# Side-chain substitutions at a nanobody interface with Gp067

The target was Gp067 from Waedenswilvirus, possibly a single domain of it: MSKKTTAPQPTEVPMSNFWMVVGVLSFKVAGQTEPMFIKANVLTSTPEQKFNHMAMDSVHRQFARRLHEQQNVNPNDITSITIENICYLGYMTDEEMFGPQKADEAPKADEAPTAHHG

The starting nanobody, numbered sequentially along the chain, was: QVQLVESGGGVVQAGGSLRLSCAASGSIFNVFLMAWYRQAPGNVRRLVAAINLWSGIINYEDSVRGRFTISRDNAENTVSLQMNSLKPEDTAIYYCNVRSVNIFNFKRHDSWGQGTQVTVSS

Predicted structure:
Amino acid sequence: MSKKTTAPQPTEVPMSNFWMVVGVLSFKVAGQTEPMFIKANVLTSTPEQKFNHMAMDSVHRQFARRLHEQQNVNPNDITSITIENICYLGYMTDEEMFGPQKADEAPKADEAPTAHHG
Amino acid sequence: QVQLVESGGGVVQAGGSLRLSCAASGSIFNVFLMAWYRQAPGNVRRLVAAINLWSGIINYEDSVRGRFTISRDNAENTVSLQMNSLKPEDTAIYYCNVRSVNIFNFKRHDSWGQGTQVTVSS
Repeated sequence: MSKKTTAPQPTEVPMSNFWMVVGVLSFKVAGQTEPMFIKANVLTSTPEQKFNHMAMDSVHRQFARRLHEQQNVNPNDITSITIENICYLGYMTDEEMFGPQKADEAPKADEAPTAHHG
Repeated sequence: QVQLVESGGGVVQAGGSLRLSCAASGSIFNVFLMAWYRQAPGNVRRLVAAINLWSGIINYEDSVRGRFTISRDNAENTVSLQMNSLKPEDTAIYYCNVRSVNIFNFKRHDSWGQGTQVTVSS
């Protein structure tokens, strides 16, 4: 009953619903009474044209990580993440969204150069 | 730019288990996919498992479904592959892969680890 071919379907290219989300992020700064604010955007995708709780959670995680990486903000110092716009970009392939990928993206294990210091 | 460091490979007998780990560092806030690939000698690199960080969807190659589990920690900068019920045909170099998007031009970028050897003996 469960005997099925496992090969990917070569004629179907995966499609996703892509979204751009704009937010205003605020956070505490040492020595200041008032929080700082920045405006930023992130991308996300969903399998259906529904901006559900998983998409929102993804957006919040991306904004929090961005604050950590670019502003050195610890999670406890984030005072708000306010979503201002949720923009639907369309249902499309990754190639349509991101542009074509180059053929040599992965390293060749057998022909990779040895480490520089060997 | 994302730097990847794999660990956890080694030699194990058939039926055994190994756990691979991949630590990501650098500019990781815009990573949307984390994956494991493998390459046996003389073969092309093939997907083993992937997790889409935007949707939460996980995909497995059929030959590993039910035996391997991909996961990530809450900080989302380490991805792991738990490999159970290992078979000799699982012998390969395993590569960590992440995909990110540049937020200014929306171009996709792939980053790859150096690879970690997994050898399953009979």

All structures and binding outcomes here are computational predictions that no experiment has tested.

## The binding loops and the target's strands and helices

The first candidate, V101L/F106M, altered CDR3, where Val101 had rested against the target's Leu43 and Phe98, and Phe106 against its Met20 and Leu43. The modelled interaction became much weaker than in the starting design, and no reliable pose emerged. Both replacements were hydrophobic, suggesting that this patch also required a particular shape.

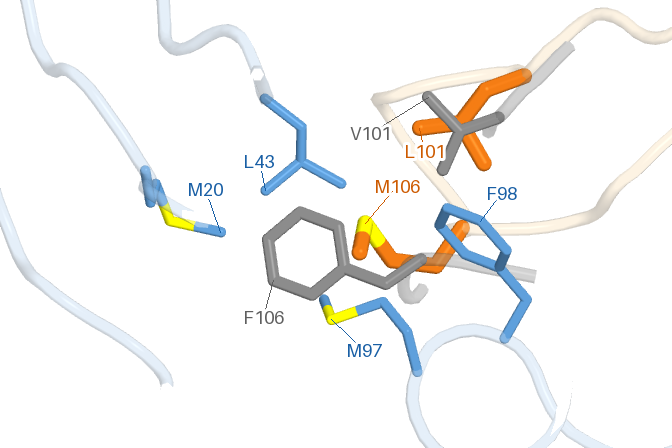
V101L/F106M beside target Met20, Leu43 and Phe98, with old side chains gray, new ones orange and target residues blue. Throughout, dashed lines are the polar contacts of just the one model drawn; a bond that most other predictions lack is treated as absent in the text.

V31P/L53P replaced Val31 in CDR1, which had no steady partner, and Leu53 in CDR2, whose backbone hydrogen-bonded to the target's Arg61. The pair was predicted to diminish binding sharply, leaving the binder's position uncertain. Proline restricts the backbone and lacks an amide hydrogen, so either loop may have been distorted.

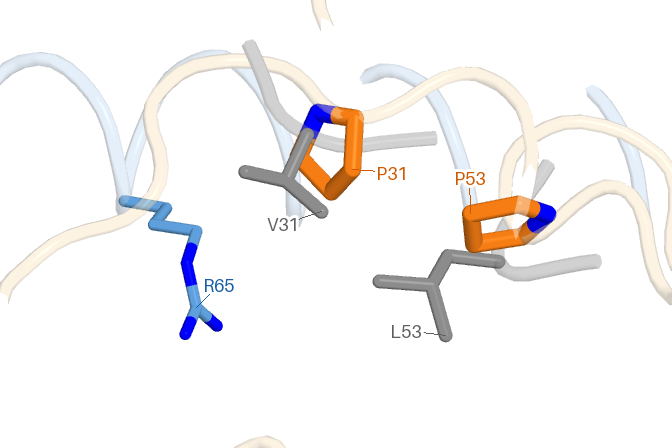
V31P/L53P near target Arg65.

In S27T/F32N/L53G, Ser27 had only grazed the target's Glu69, Phe32 had lain against its Phe98, and Leu53 had supplied the backbone bond to Arg61. This candidate was predicted to bind far worse and could not be placed reliably. Losing the aromatic pairing or loosening CDR2 with glycine could have been responsible.

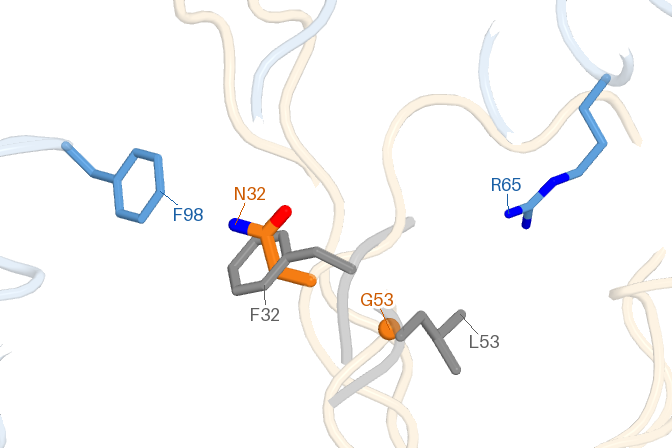
F32N/L53G laid onto the earlier pose, with target Arg65 and Phe98.

S27K/R108H changed the same peripheral serine together with Arg108 in CDR3, which had leaned on the target's Phe98 and Gln101. Predicted binding fell steeply, without a dependable pose. Histidine may have lacked the reach and charge that let arginine lie along an aromatic ring.

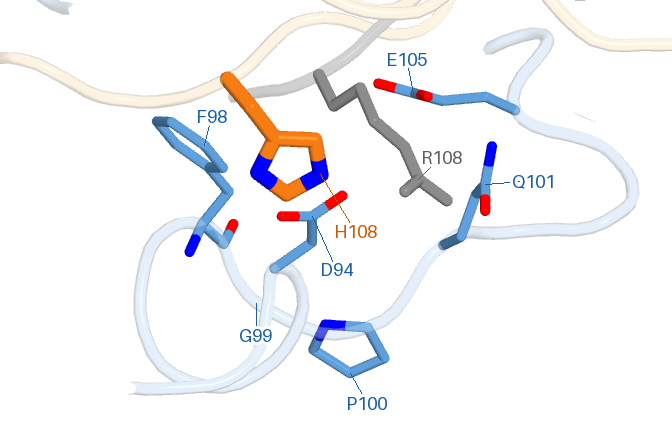
R108H among target Asp94, Phe98 and Gln101.

S27Q/F29N/D110E combined Ser27 with Asp110, which lacked a steady contact, and Phe29, which had covered the target's helical Arg65, Arg66, Glu69 and Gln70 and bonded to Glu69 through its backbone. The modelled interaction weakened and the pose became uncertain. A small polar asparagine may have left that helix poorly covered in the starting arrangement.

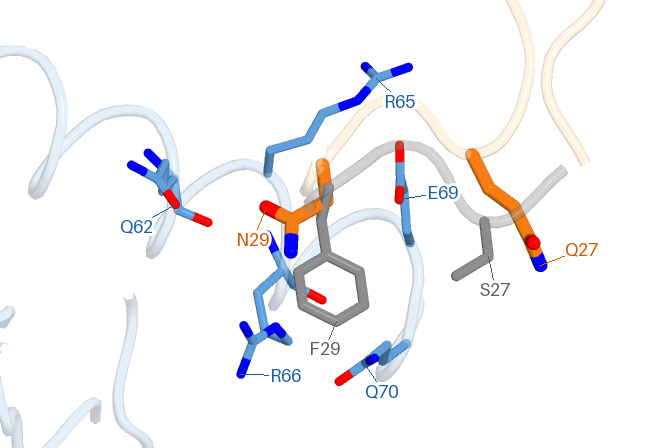
S27Q/F29N facing target Arg65, Arg66, Glu69 and Gln70.

With S27N/F106L, the substitutions fell on the serine beside the target's Glu69 and the ring over its Met20 and Leu43. Much poorer binding was predicted, with no trustworthy placement. Like methionine, leucine may have been unable to replace the flat face of Phe106, although neither was tested alone.

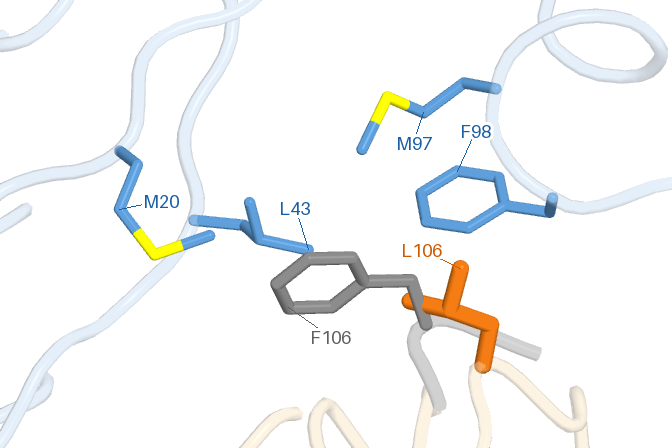
F106L beside target Met20, Leu43 and Phe98.

F29R/S55L/R108W replaced the helix-facing Phe29, the Arg108 lying on the target's Phe98, and Ser55, which had brushed its Ser45, Pro47 and Met54. The combination was predicted to diminish binding greatly and gave no settled pose. Arg29 may have been repelled by the target's Arg65 and Arg66, while the bulkier residues elsewhere may have fitted poorly.

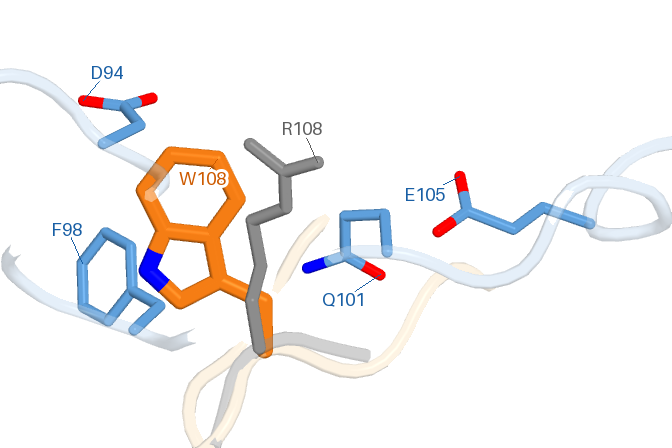
R108W laid onto the earlier pose, with target Asp94, Phe98 and Gln101.

## CDR2, CDR3 and the margins of the site

N52H/L53M/D110L involved Asn52, marginally touching the target's Ser45, along with Leu53, backbone-bonded to its Arg61, and the unengaged Asp110. The candidate was predicted to bind worse, and its position was unresolved. The contacts did not explain this, since none of these side chains had gripped the target firmly.

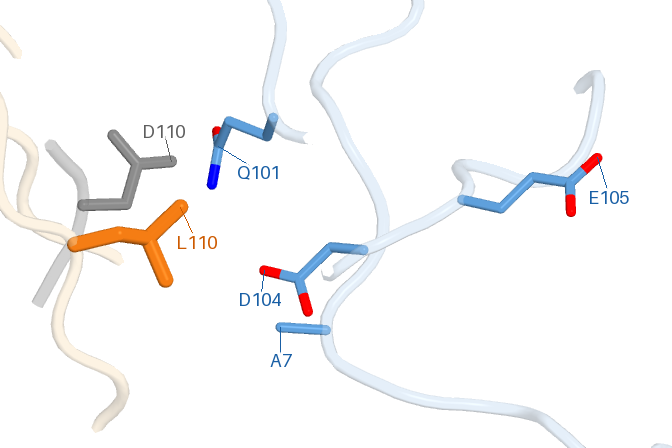
D110L near target Gln101, Asp104 and Glu105.

In I28V/F32N/G56R, Ile28 had made a backbone hydrogen bond to the target's Glu69, Phe32 had met its Phe98, and Gly56 had skimmed its Met54. The modelled interaction grew far weaker, with no reliable pose. F32N had now appeared in two heavy losses, consistent with a need for the ring, though arginine could also have crowded CDR2.

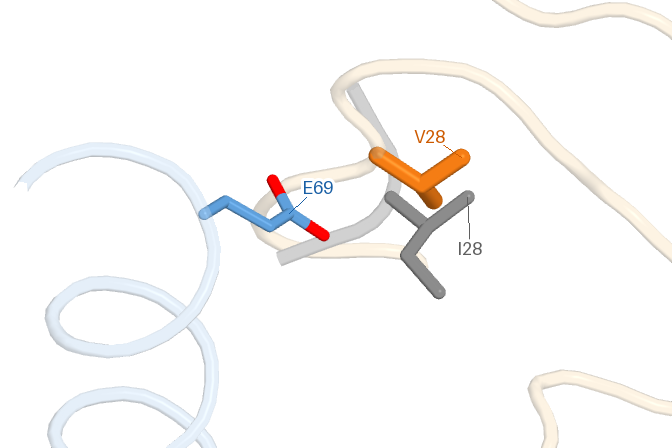
I28V laid onto the earlier pose, beside target Glu69.

V101L/K107Y enlarged the valine against the target's Leu43 and Phe98 and replaced Lys107, which had no lasting contact. Predicted binding dropped markedly, and the binder could not be positioned with confidence. The recurrence of Leu101 suggested limited room there, without excluding an effect of the tyrosine.

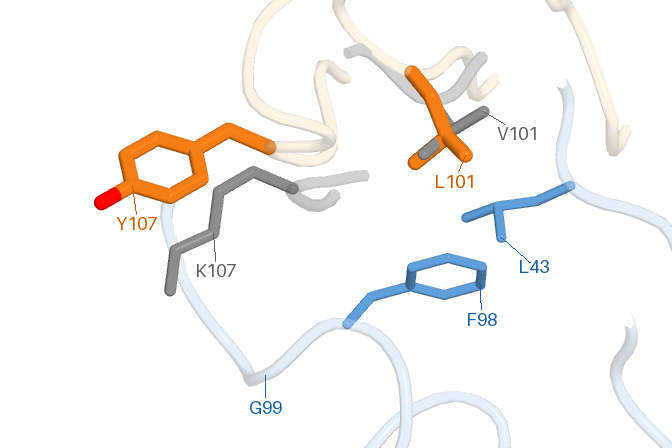
V101L/K107Y near target Leu43, Phe98 and Gly99.

I57D/D110R put a charge on Ile57, which had rested on the target's Pro47, and reversed that of the unengaged Asp110. Binding was predicted to be far worse, again without a dependable pose. Aspartate was probably a poor partner for the nonpolar proline ring.

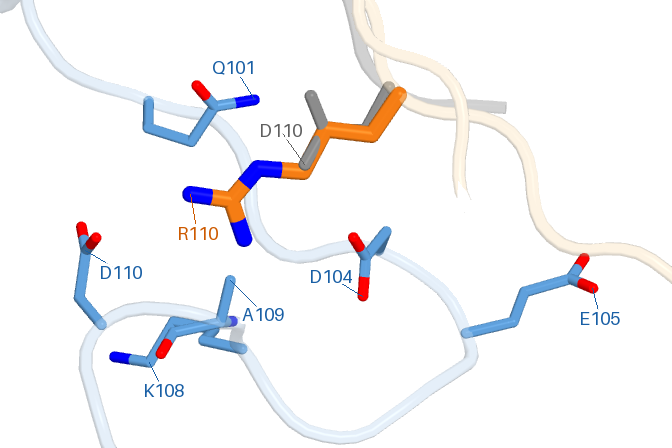
D110R near target Gln101, Asp104 and Glu105.

V101N/F106M revisited the two CDR3 residues spanning the target's Met20, Leu43 and Phe98. The modelled interaction weakened severely and the pose was undefined. Burying a polar amide here would plausibly be costly, but the accompanying methionine prevented any separate attribution.

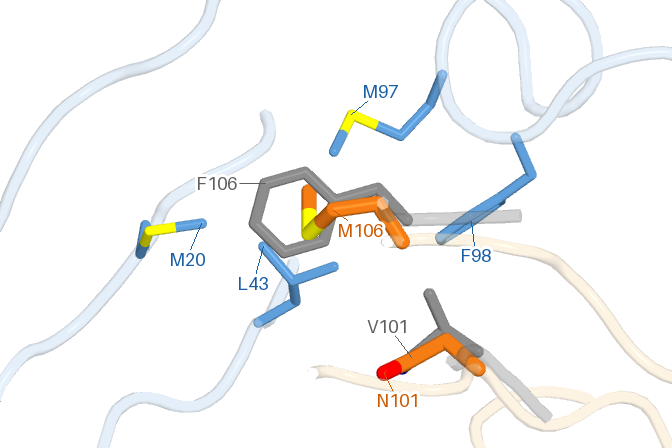
V101N/F106M beside target Met20, Leu43 and Phe98.

## The helix around Gln62 and the neighbouring loops

N30S/I103L replaced Asn30 in CDR1, which had no steady partner, and Ile103 in CDR3, which had scarcely reached the target's Arg66. The pair was predicted to boost binding, and this candidate displaced the starting sequence as the best design so far.

In a shifted pose, Ser30 touched and hydrogen-bonded to the target's Gln62, while Leu103 lay against Gln62 and Arg65 and bonded to Arg66 through its backbone. The binder's Phe104 gained contact with Arg66 and Gln70, and its Phe106 with Asn41. Its Phe29 gave up its packing on Arg65 and Arg66 and its bond to Glu69. CDR3 had apparently taken over much of the helix, although neither substitution could be credited alone.

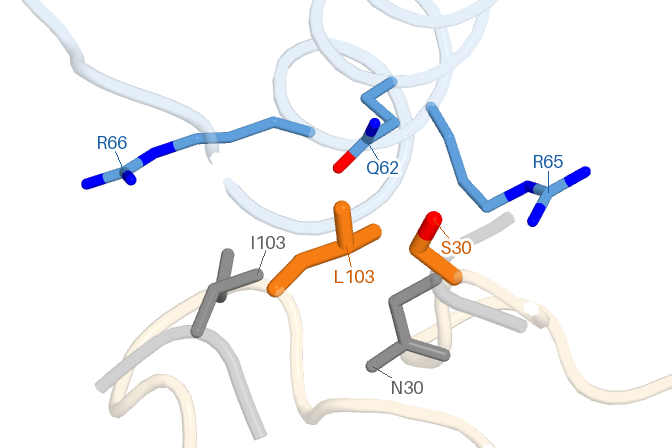
N30S/I103L with target Gln62, Arg65 and Arg66, the old binder laid onto the new pose.

I28G/F29L/I57V was built on that design, in which Ile28 only grazed the target's Glu69, Phe29 made a backbone bond to its Arg65, and Ile57 rested on its Pro47. The modelled interaction became stronger, making this the best design so far.

Gly28 formed a backbone hydrogen bond to Glu69, Leu29 only brushed Arg65, and Val57 kept the Pro47 contact. The binder's framework Ile93 picked up the target's Ala109, while its Trp54 lost contact with Ser45. Glycine may have let CDR1 approach Glu69, and the ring at position 29 had perhaps become dispensable once CDR3 covered the helix.

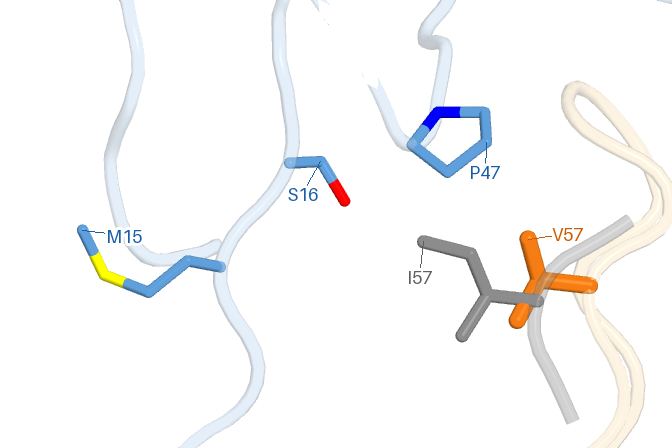
I57V beside target Met15, Ser16 and Pro47.

Starting from these five accumulated substitutions, G28L/S55G/R99P replaced Gly28, bonded to the target's Glu69, Ser55, now against its Thr46, and Arg99, which formed a salt bridge with its Asp94. The candidate was predicted to bind much worse and had no reliable pose. Proline could not keep the salt bridge and may have bent CDR3, while the other changes may have disturbed CDR1 and CDR2.

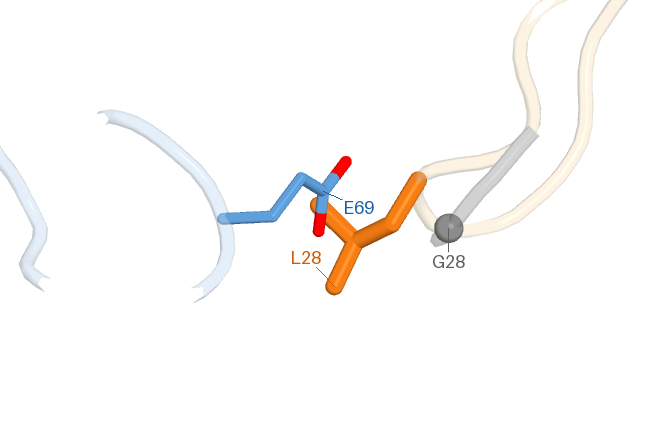
G28L laid onto the earlier pose, beside target Glu69.

G28S/L29F/V57I exchanged the glycine bonded to the target's Glu69 for serine and restored the original residues in place of Leu29, near Arg65, and Val57, on Pro47. Predicted binding diminished relative to the best design so far. Ser28 merely brushed Glu69, while Phe29 and Ile57 made much the same contacts as their predecessors. The binder also lost Phe104's contact with Glu69 and Arg45's bond to the backbone of the target's Pro107. This fitted a preference for glycine at position 28 without isolating it.

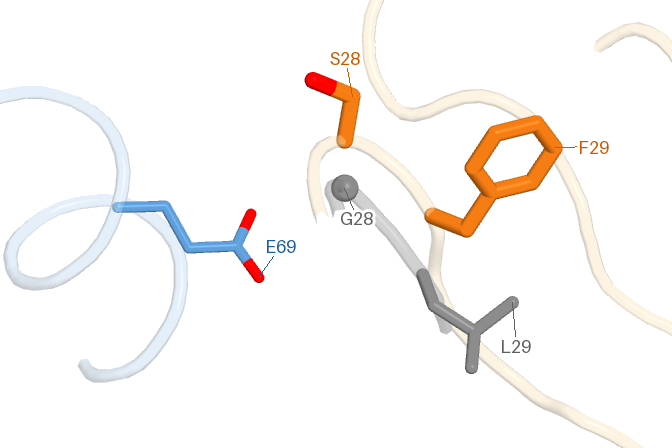
G28S/L29F beside target Glu69.

W54F/L103Q altered Trp54, which had spanned the target's Phe18, Leu43, Thr44, Ser58, Gln62 and Phe98, and Leu103, which had lain on Gln62 and Arg65 with a backbone bond to Arg66. The modelled interaction became far weaker. In a shifted pose, Phe54 touched Leu43, Thr44, Ser45 and Gln62 but no longer reached Phe18, Ser58 or Phe98. Gln103 touched and hydrogen-bonded to Arg66 but left Gln62 and Arg65. The binder's Arg45, Ser55 and Phe104 also lost their respective interactions with Pro107, Thr46 and Arg66. The polar contact apparently could not offset the reduced hydrophobic coverage.

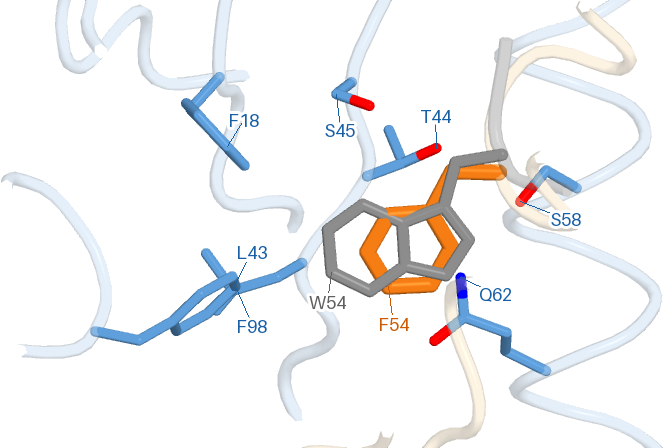
W54F among target Phe18, Leu43, Thr44, Ser45, Ser58, Gln62 and Phe98.

## The interface as a whole

The best design overall carried I28G/F29L/N30S/I57V/I103L. It was predicted to bind far better than the starting nanobody, although its interface was modelled with only moderate confidence.

Its sequence was: QVQLVESGGGVVQAGGSLRLSCAASGSGLSVFLMAWYRQAPGNVRRLVAAINLWSGVINYEDSVRGRFTISRDNAENTVSLQMNSLKPEDTAIYYCNVRSVNLFNFKRHDSWGQGTQVTVSS

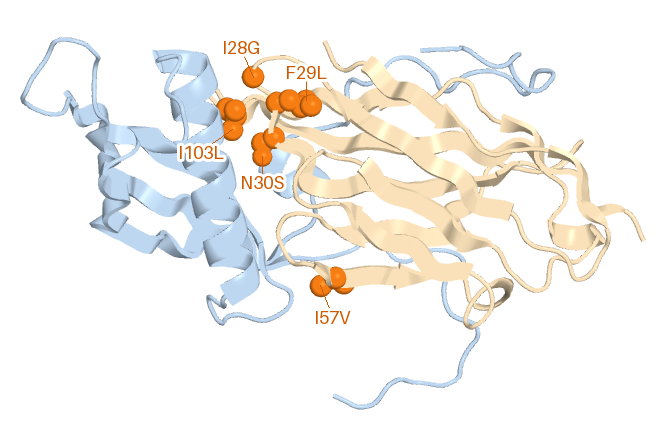
The final complex, with the target pale blue, the binder pale orange and side chains that differ from the start as orange spheres.

Because substitutions were always combined, preferences at single positions remained inferences. Over the target's hydrophobic surface of Phe18, Met20, Leu43 and Phe98, the predictions favored a binder with the broad ring of Trp54, aromatic Phe32 and Phe106, and a compact Val101. Along the target's helix from Arg61 to Gln70, they favored nonpolar Leu103 and Phe104, a small polar Ser30 at Gln62, and backbone hydrogen bonds from Leu53 and a flexible Gly28. At the edges, they favored a small hydrophobic residue against the target's Pro47, and the binder's Arg99 and Arg108 against Asp94 and Phe98 respectively, with framework residues supporting the target's loop from Ala106 to Ala109.

The predictions argued against shrinking the rings on the hydrophobic surface, making position 101 larger or polar, placing a charge against Pro47, and introducing proline into the binding loops.